Client: The surface in question belongs to a DUF3696 domain-containing protein from Enterobacterales. A 73-residue minibinder covers one of its strands and the loops on either side. Here are the two starting sequences.
Target sequence: MKVITELRIKNFKSIKDESLRLSSLNLITGINSSGKSTLLQSILLLKQMNASKTIISLNEHVVELGTIEDALHQFYRENKIEIGLTLNSKESFLMSIDEPDKILQQDYASIILDGNKSFLTRLLKKIKYLAAERMGAEFSYELGSNKNHLGKNGENTVSYIFENRNKNVSTKDLIHPNSKKAEGIEDNLLTNINEWMKEISPGINLEFSSDQKIRASSMSAVYYSSTLFNKVTPKNFGFGISYCLPIITLLLTSKKNDVILIENPEAHIHPTGQTKLGYLCAIAAKAGIQLIIESHSDHFFNGVRLALKDGIVKKTNLAIYYFDKKLEGELSSQNLSTIISSVELHENGKIKSAPEGFFDEWQNSLFKLL
Starting binder: SEDYIEIQWTVRYIESDDGDEEDKIRVHIKLRIHEGDDDKIYETDVEYPASTDARDAMEKIEAAFEKLAEQAS

Computed backbone of the complex, before any changes:
Amino acid sequence: MKVITELRIKNFKSIKDESLRLSSLNLITGINSSGKSTLLQSILLLKQMNASKTIISLNEHVVELGTIEDALHQFYRENKIEIGLTLNSKESFLMSIDEPDKILQQDYASIILDGNKSFLTRLLKKIKYLAAERMGAEFSYELGSNKNHLGKNGENTVSYIFENRNKNVSTKDLIHPNSKKAEGIEDNLLTNINEWMKEISPGINLEFSSDQKIRASSMSAVYYSSTLFNKVTPKNFGFGISYCLPIITLLLTSKKNDVILIENPEAHIHPTGQTKLGYLCAIAAKAGIQLIIESHSDHFFNGVRLALKDGIVKKTNLAIYYFDKKLEGELSSQNLSTIISSVELHENGKIKSAPEGFFDEWQNSLFKLL
Amino acid sequence: SEDYIEIQWTVRYIESDDGDEEDKIRVHIKLRIHEGDDDKIYETDVEYPASTDARDAMEKIEAAFEKLAEQAS
């Protein structure tokens, strides 16, 4: 089942007027500064609403958008900003900011909500987010850190794993095959985090500790292999782990009908690890978790294609969008707006159709090396 | 397993005793390279105000880690 089946965005940042159908696993790709982050921000901004006071803040813990001037599309036709959702192809919501040109300097706005507010509130609790800037190392302090989530930068990941190390993986589909041995199923969270981390970084072993009395948390990452010492630098070893550990932890602790937004999952990860992450995200989608992922990685994309080929997901459970910029309007007002194209795959993972320029940089770089 | 590389991060929240100073985060980074009978340990601390945004904090940690890796190379 798909939780969010349609997203509608009007006059929000680089997006003038777009409507996208969403599936179980959604891959958002494209050129830099083409509005990929804007799509995620439109959903995340809704988490900053005060529905009872009918007010939305542009700058809180989830997103910081600046002022209404920064949020309003530069060449809007209608004097409003709109973000709409359709749930399960049945319930429709619309958040509107009327006359944004009169409040350009404000960092909040009055809003109009159309639709079932109770249903929207329940959806917003199921939305989880990991930003591109991530740390697996936890800093925990009493300044309102929520112990039941990882934080948008993964800042609570280490403390969370330690506190929950003996709890179970949320769904059996996400238990690693090595934990499904003949004598039974090992569904322990810490064990499964380590098994999935070994897919990304072969040979790794992770240990965690936390001491709330002194407000300290620690993570140790150990590689055992004399043949790999010269190829594993402290920089690559440390940062790759920090960037992917929150992702794996989030997937293993998410439930059916949760909605997960991830920016740049491939950051600082070896190409083989990026492919494994793409494959794991498809497994999570099969488990009933909705994923909306911004990525620039051919390797991550190929991991999703392999999962399609292997029958983990079907093409009807997959949506791939390429974001670009197009000249808008007449020559006298030459401006660029976000334009969105679909990428279609065959069930065997081969590309059926794609816009020109889709992952062309990788191919062009390869030809230069020949 | 005889040879290994270990990286340990320890993050602490440090409350200010002075009302004029902001609370701080301290990250201790320990790199251990164990090869045969050799056991080399490199350590550093990174400290920043607790209000530091995630991007700036990550940049400080990354810079400290790079210096630590250079000492080990």
What holds the two together at the outset?

Consultant: The binder's first strand runs alongside the target strand from Arg215 to Tyr224, and the two are joined by backbone hydrogen bonds. Binder Trp9 sits near the middle, against target Ala137 and Met219. The binder's helix covers two target loops, one around Glu133 to Phe139 and the other around Pro234 to Phe239. Both the structures and the outcomes we discuss are computed: models generated the interfaces, and scoring them predicted the effects on binding. Nothing here was measured. A variant predicted to bind better becomes the incumbent; otherwise the incumbent stays.

Client: The first step pairs two mutations on the binder's strands, Tyr13Trp and Leu31Ala. Which word fits the variant's binding, stronger or weaker?

Consultant: Neither; it is predicted to be about equal, so the incumbent stays. Tyr13, on strand 1, touches target Tyr141, Leu143 and Arg215. Trp13 keeps only Arg215, along with the backbone bond to it. Residue 31 has no lasting contact in either form. Perhaps one large aromatic ring simply stands in for another at position 13.

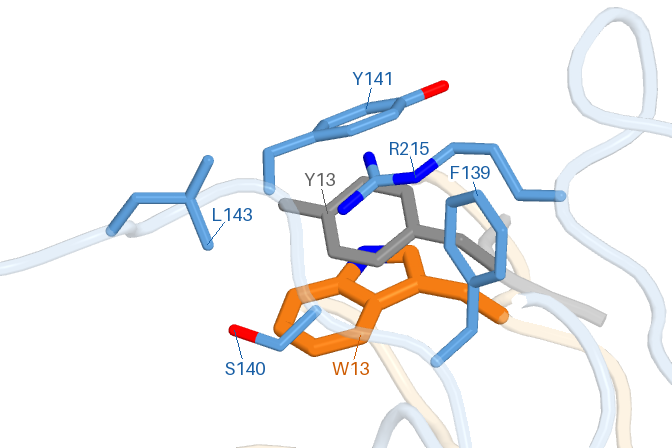
Tyr13Trp beside the target's Phe139, Ser140, Tyr141, Leu143 and Arg215, with the old side chain gray, the new one orange and the target blue. Only one of the repeated predictions is pictured each time, with dashes for its possible hydrogen bonds; a bond that most other predictions lack is treated as absent in the text.

Client: The next step combines Ile5Leu on strand 1 with Glu62Gly on the helix. Would you expect this to loosen the binder's hold on the target?

Consultant: No, the hold is predicted to be unchanged, and the incumbent stays. Leu5 keeps the backbone bonding to target Tyr223 and the contact with Phe229, and adds Phe237. Gly62 gives up a hydrogen bond to target Tyr243 and most of the contact with Phe239, having no side chain to offer. The small gain may offset the loss.

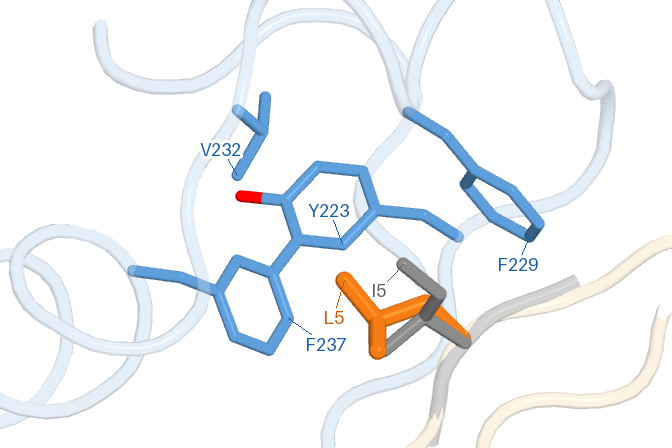
Ile5Leu beside the target's Tyr223, Phe229, Val232 and Phe237.

Client: Now Glu2Gln, in the leading loop, together with Val11Ser on strand 1. Does the variant enhance binding of the binder to the target?

Consultant: Yes, it is predicted to enhance binding, and it becomes the incumbent. Glu2 touches nothing lasting, while Gln2 rests against target Tyr224. Val11 lies against target Glu138 and Phe139. Ser11 stays by Glu138 and its side chain hydrogen-bonds to the backbone of Phe139. A small polar group plausibly suits that exposed backbone, though the two mutations can't be separated.

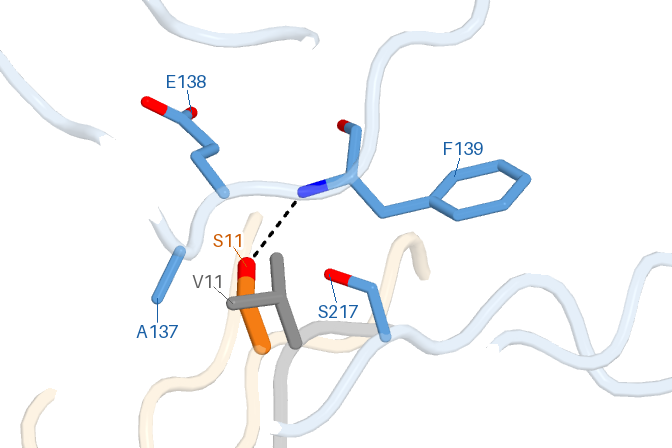
Val11Ser beside the target's Ala137, Glu138, Phe139 and Ser217.

Client: From that incumbent, would Arg12Gln on strand 1 with Phe65Tyr on the helix be a gain or a loss for binding to the target?

Consultant: Neither one, by prediction; the incumbent stays. Arg12 leans on target Ala216, and Gln12 does too, adding a side-chain hydrogen bond to the backbone of Ile214. Phe65 touches Pro234, Lys235, Gly238 and Phe239. Tyr65 keeps Pro234 and Phe239 and hydrogen-bonds to the backbone of Pro234. The new polar bonds may only make up for the contacts given up.

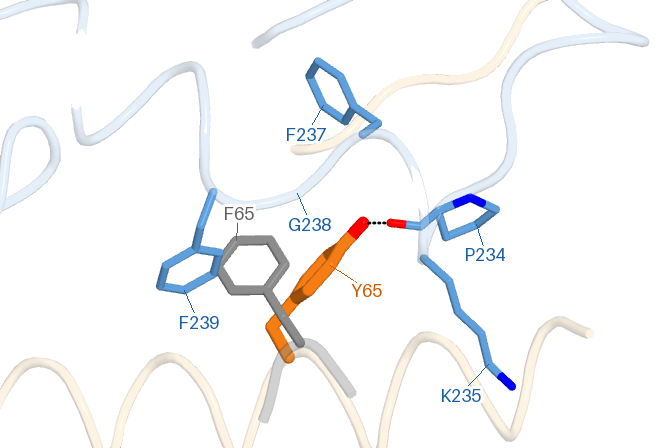
Phe65Tyr beside the target's Pro234, Lys235, Phe237, Gly238 and Phe239.

Client: Phe65Tyr returns in the next step, this time with Trp9Phe on strand 1 and Glu62Gln on the helix. Is the variant's binding stronger or weaker?

Consultant: Stronger, according to the predictions, and this is the new incumbent. Trp9 touches target Ala137 and Ser242, whereas Phe9 sits against Phe237 and Phe239. Gln62 loses Glu62's salt bridge with Lys235 but stays by Phe239. Tyr65 again bonds to the backbone of Pro234 and now reaches Phe237 as well as Phe239. A likely reason is the closer grouping of aromatic rings, but no single mutation earns the credit.

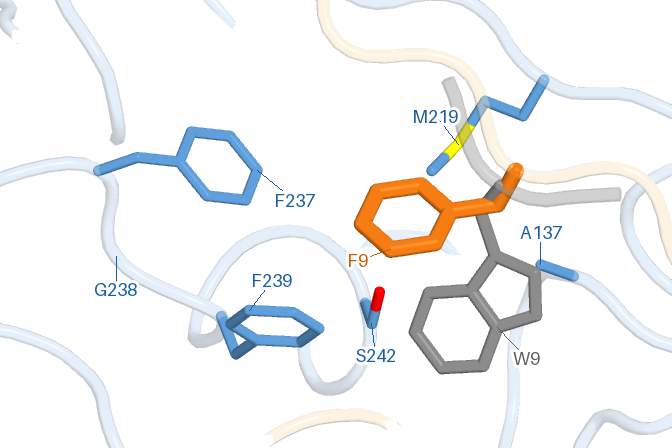
Trp9Phe beside the target's Ala137, Met219, Phe237, Gly238, Phe239 and Ser242.

Client: What about Phe9Trp with Ser11Val, which puts the original residues back at two strand positions? Would you expect that to loosen the hold?

Consultant: Yes, it is predicted to loosen it, so the incumbent stays. Trp9 keeps target Phe239 and gains Ala137 and Met219, but loses Phe237. Val11 touches Glu138, Phe139 and Ser140, yet gives up Ser11's hydrogen bond to the backbone of Ala137. Valine has no polar side chain to replace that bond, which may be part of the cost.

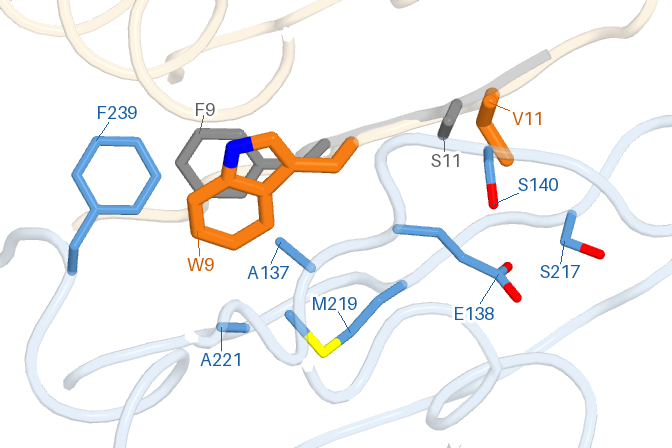
Phe9Trp and Ser11Val beside the target's Ala137, Glu138, Ser140, Ser217, Met219, Ala221 and Phe239.

Client: The next step has three mutations: Gln2Met in the loop, and Ile5Ala and Phe9Val on strand 1. Does this variant enhance binding?

Consultant: No, it is predicted to reduce binding, and the incumbent stays. Met2 still rests on target Tyr224. Ala5 trades Thr233 and Pro234 for Phe237. Val9 keeps its backbone bonds to Ser218 and Met219 but reaches neither Phe237 nor Phe239. The smaller side chains at 5 and 9 probably leave the surface less well covered, though their shares are unknown.

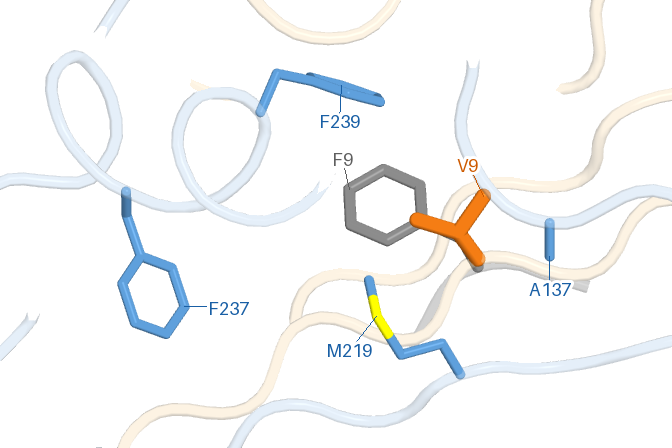
Phe9Val beside the target's Ala137, Met219, Phe237 and Phe239.

Client: Would Tyr13Glu on strand 1 with Met58Leu on the helix be a gain or a loss?

Consultant: A loss, by prediction; the incumbent stays. Glu13 holds on to target Arg215, just as Tyr13 does, and its charge is opposite to the arginine's. Leu58 keeps Met135 and Tyr243 and gains Glu133, but loses Phe239. Elsewhere, Phe9 moves off Phe237. These contacts don't settle which mutation does the harm.

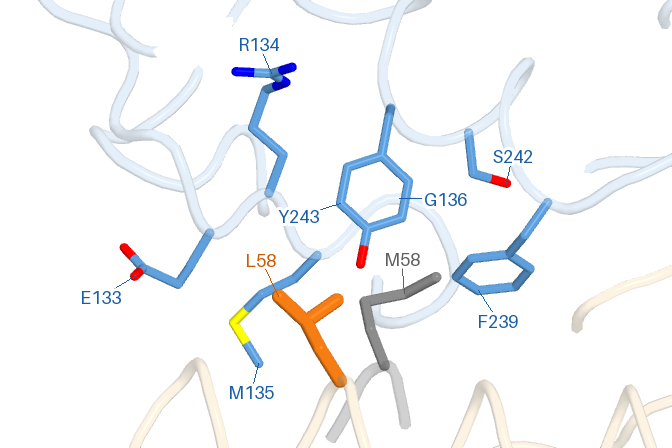
Met58Leu beside the target's Glu133, Arg134, Met135, Gly136, Phe239, Ser242 and Tyr243.

Client: Ile5Leu comes up again, now alongside Arg55Leu on the helix. Stronger or weaker?

Consultant: Neither; the two are predicted to bind about equally, and the incumbent stays. Leu5 keeps Ile5's contacts with target Thr233 and Pro234 and adds Val232. Leu55 can't form Arg55's salt bridge with Glu133 and hardly meets that residue at all. Since the prediction barely moves, that salt bridge may contribute little here.

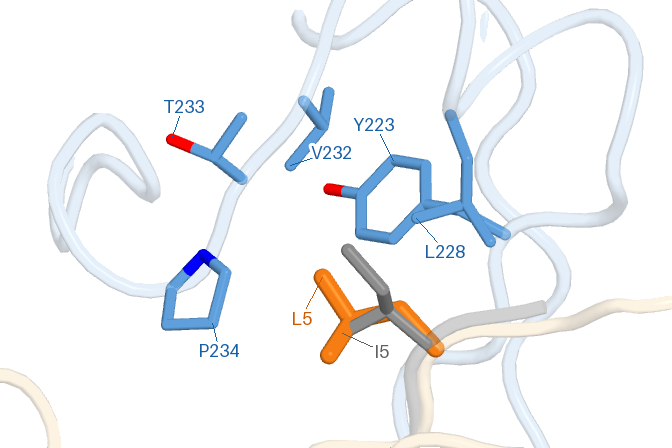
Ile5Leu beside the target's Tyr223, Leu228, Val232, Thr233 and Pro234.

Client: Two helix mutations next, Ile61Ala and Ala69Arg. Would they loosen the binder's hold?

Consultant: Yes, the hold is predicted to loosen, and the incumbent stays. Ile61 has only a faint contact with target Phe239, and Ala61 touches Glu138 instead. Ala69 rests on Pro234. Arg69 adds Thr233, including a side-chain hydrogen bond to its backbone, and Lys235. More contact doesn't help here, perhaps because arginine brings a positive charge up to a lysine.

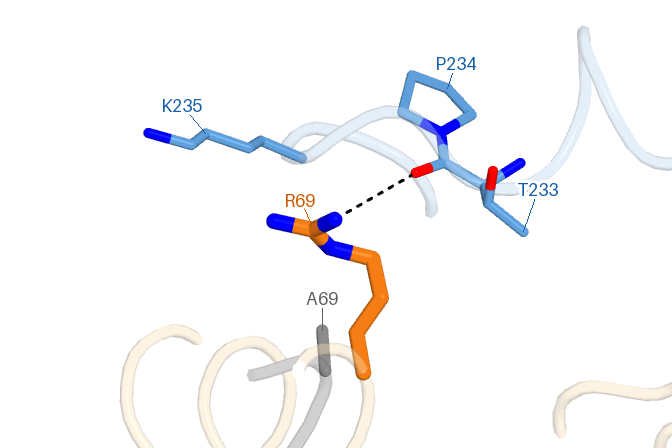
Ala69Arg beside the target's Thr233, Pro234 and Lys235.

Client: Arg12Gln is back, paired with Ala54Pro on the helix. Does the variant enhance binding to the target?

Consultant: No, binding is predicted to be essentially unaltered, and the incumbent stays. Arg12 and Gln12 make the same contacts: a side-chain hydrogen bond to the backbone of target Ile214, and Ala216 alongside. That may be why the exchange matters so little. Pro54 keeps Met135 but loses Glu133 and Asn153, with no visible penalty.

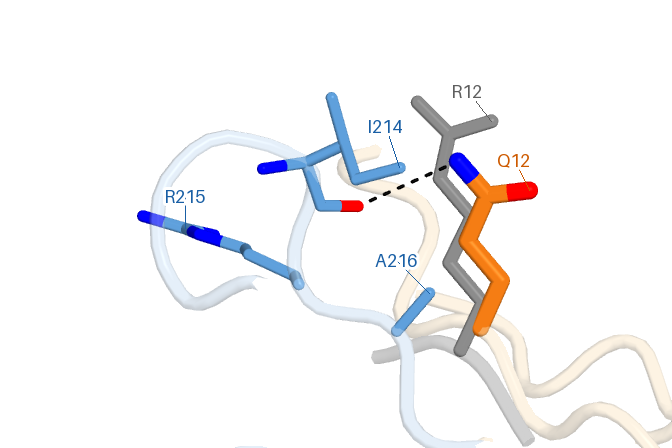
Arg12Gln beside the target's Ile214, Arg215 and Ala216.

Client: Three mutations on strand 1 now: Ile7Leu, Gln8Asn and Ser11Asp. A gain or a loss for binding?

Consultant: A loss, and a large one by prediction; the incumbent stays. Leu7 keeps Ile7's contacts with target Ala221 and Phe237. Asn8 swaps a hydrogen bond to Ser220 for ones to Ser218 and the backbone of Met219. Asp11 loses the side-chain bond to the backbone of Ala137 while staying against Glu138. Two negative charges side by side probably repel, but the three mutations can't be told apart.

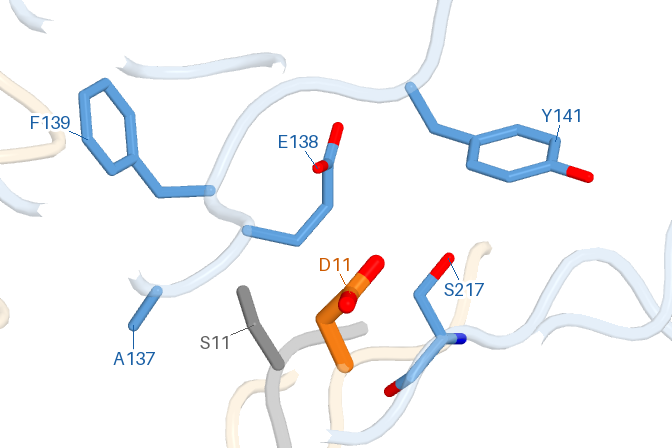
Ser11Asp beside the target's Ala137, Glu138, Phe139, Tyr141 and Ser217.

Client: Next come Glu15Asp in a loop, Leu31Met on strand 2 and Tyr65Leu on the helix. Which word fits, stronger or weaker?

Consultant: Weaker, and by a wide margin in the predictions; the incumbent stays. Asp15 keeps the salt bridge with target Arg215. Met31 loses Leu31's contact with Pro234. Leu65 still touches Pro234 but loses the hydrogen bond to its backbone, along with Phe237 and Phe239. Leucine has neither a hydroxyl nor an aromatic ring, so position 65 is a plausible source of the damage, though not an isolated one.

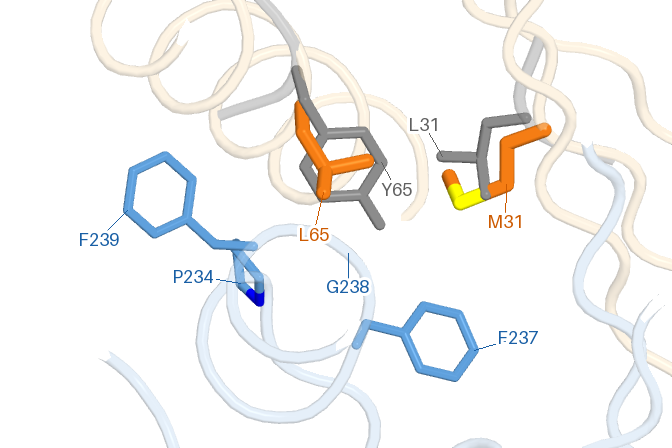
Tyr65Leu and Leu31Met beside the target's Pro234, Phe237, Gly238 and Phe239.

Client: Would Asp3Glu in the leading loop, with Ala54Leu on the helix, loosen the hold?

Consultant: No, the predicted hold is unchanged, and the incumbent stays. Residue 3 bonds to target Ser225 backbone to backbone, and Glu3 does the same with the same charge. Leu54 keeps Met135 and Asn153 and gives up Glu133. With so little altered, a flat result is unsurprising.

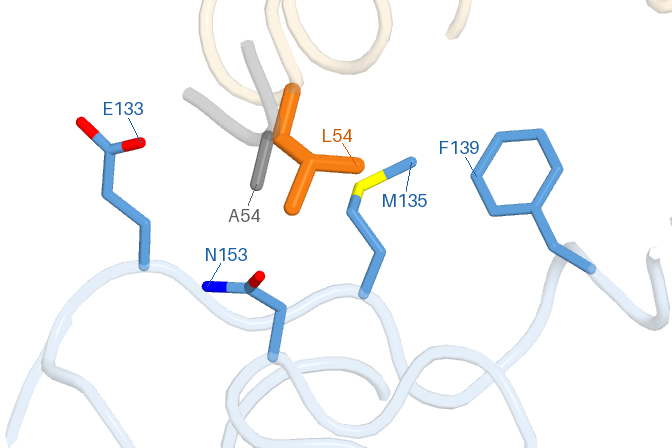
Ala54Leu beside the target's Glu133, Met135, Phe139 and Asn153.

Client: Another trio on strand 1: Tyr4Met, Ile7Glu and Tyr13Leu. Does it enhance binding?

Consultant: No, it is predicted to reduce binding, and the incumbent stays. Met4 keeps target Tyr224 but loses Val222. Glu7 exchanges Ile7's greasy contact with Phe237 for side-chain hydrogen bonds to the backbone of Lys235 and Phe237. Leu13 keeps Arg215 and gains Tyr141. A charged group beside a phenylalanine is a likely poor match, but the other two mutations may share the blame.

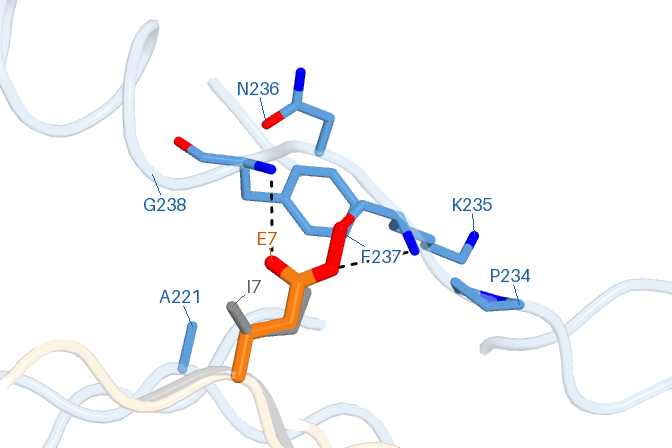
Ile7Glu beside the target's Ala221, Pro234, Lys235, Asn236, Phe237 and Gly238.

Client: And Asp3Phe in the loop with Phe9Leu on strand 1: a gain or a loss?

Consultant: A loss, by prediction; the incumbent stays. Phe3 keeps the backbone bonding to target Ser225 and adds contact with Ser225 and Lys231. Leu9 holds Phe239 and gains Ala137, but loses Phe237. Losing the aromatic ring at position 9 may outweigh what Phe3 adds.

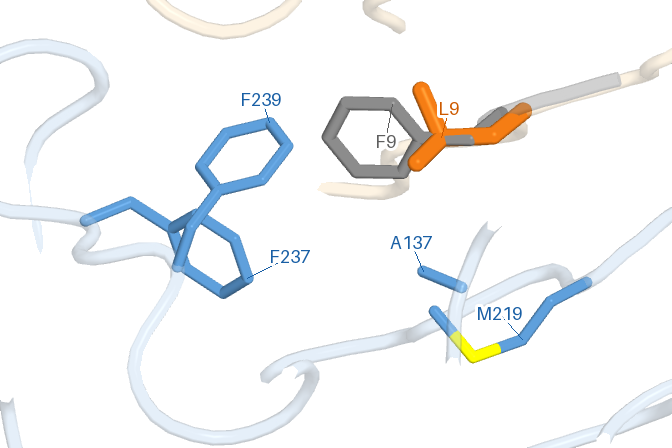
Phe9Leu beside the target's Ala137, Met219, Phe237 and Phe239.

Client: Which design stands at the end?

Consultant: The one carrying Glu2Gln, Trp9Phe, Val11Ser, Glu62Gln and Phe65Tyr. It is predicted to bind better than the starting binder.
Final binder: SQDYIEIQFTSRYIESDDGDEEDKIRVHIKLRIHEGDDDKIYETDVEYPASTDARDAMEKIQAAYEKLAEQAS

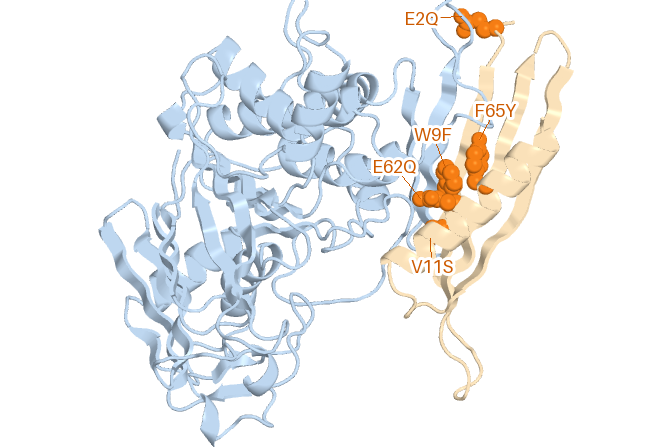
The whole final complex, target pale blue and binder pale orange, with the side chains that differ from the start as orange spheres.

Client: So what does this target want from a binder?

Consultant: The predictions favor a strand laid along Arg215 to Tyr224, with suitable side chains at a few positions. Backbone pairing alone isn't enough, since the weaker variants keep it at their mutated strand positions.

Position 9 favors phenylalanine, which reaches both Phe237 and Phe239; tryptophan, valine and leucine all appear in weaker variants and miss at least one of the two. Position 11 favors serine, small and able to bond to the loop backbone near Ala137, over valine or aspartate. Position 65 favors tyrosine over leucine, though its edge over phenylalanine is unproven. Position 7 seems to want a greasy residue; glutamate fares poorly there, and leucine was tried only in a losing trio.

Other places look forgiving. Isoleucine and leucine are interchangeable at 5, as are arginine and glutamine at 12, and position 54 accepts alanine, proline or leucine.

As for what to avoid, the predictions caution against a positive charge near Lys235, a negative one near Glu138, and trimming the side chains that cover Phe237 and Phe239. All of this stays tentative, because every step changed more than one residue.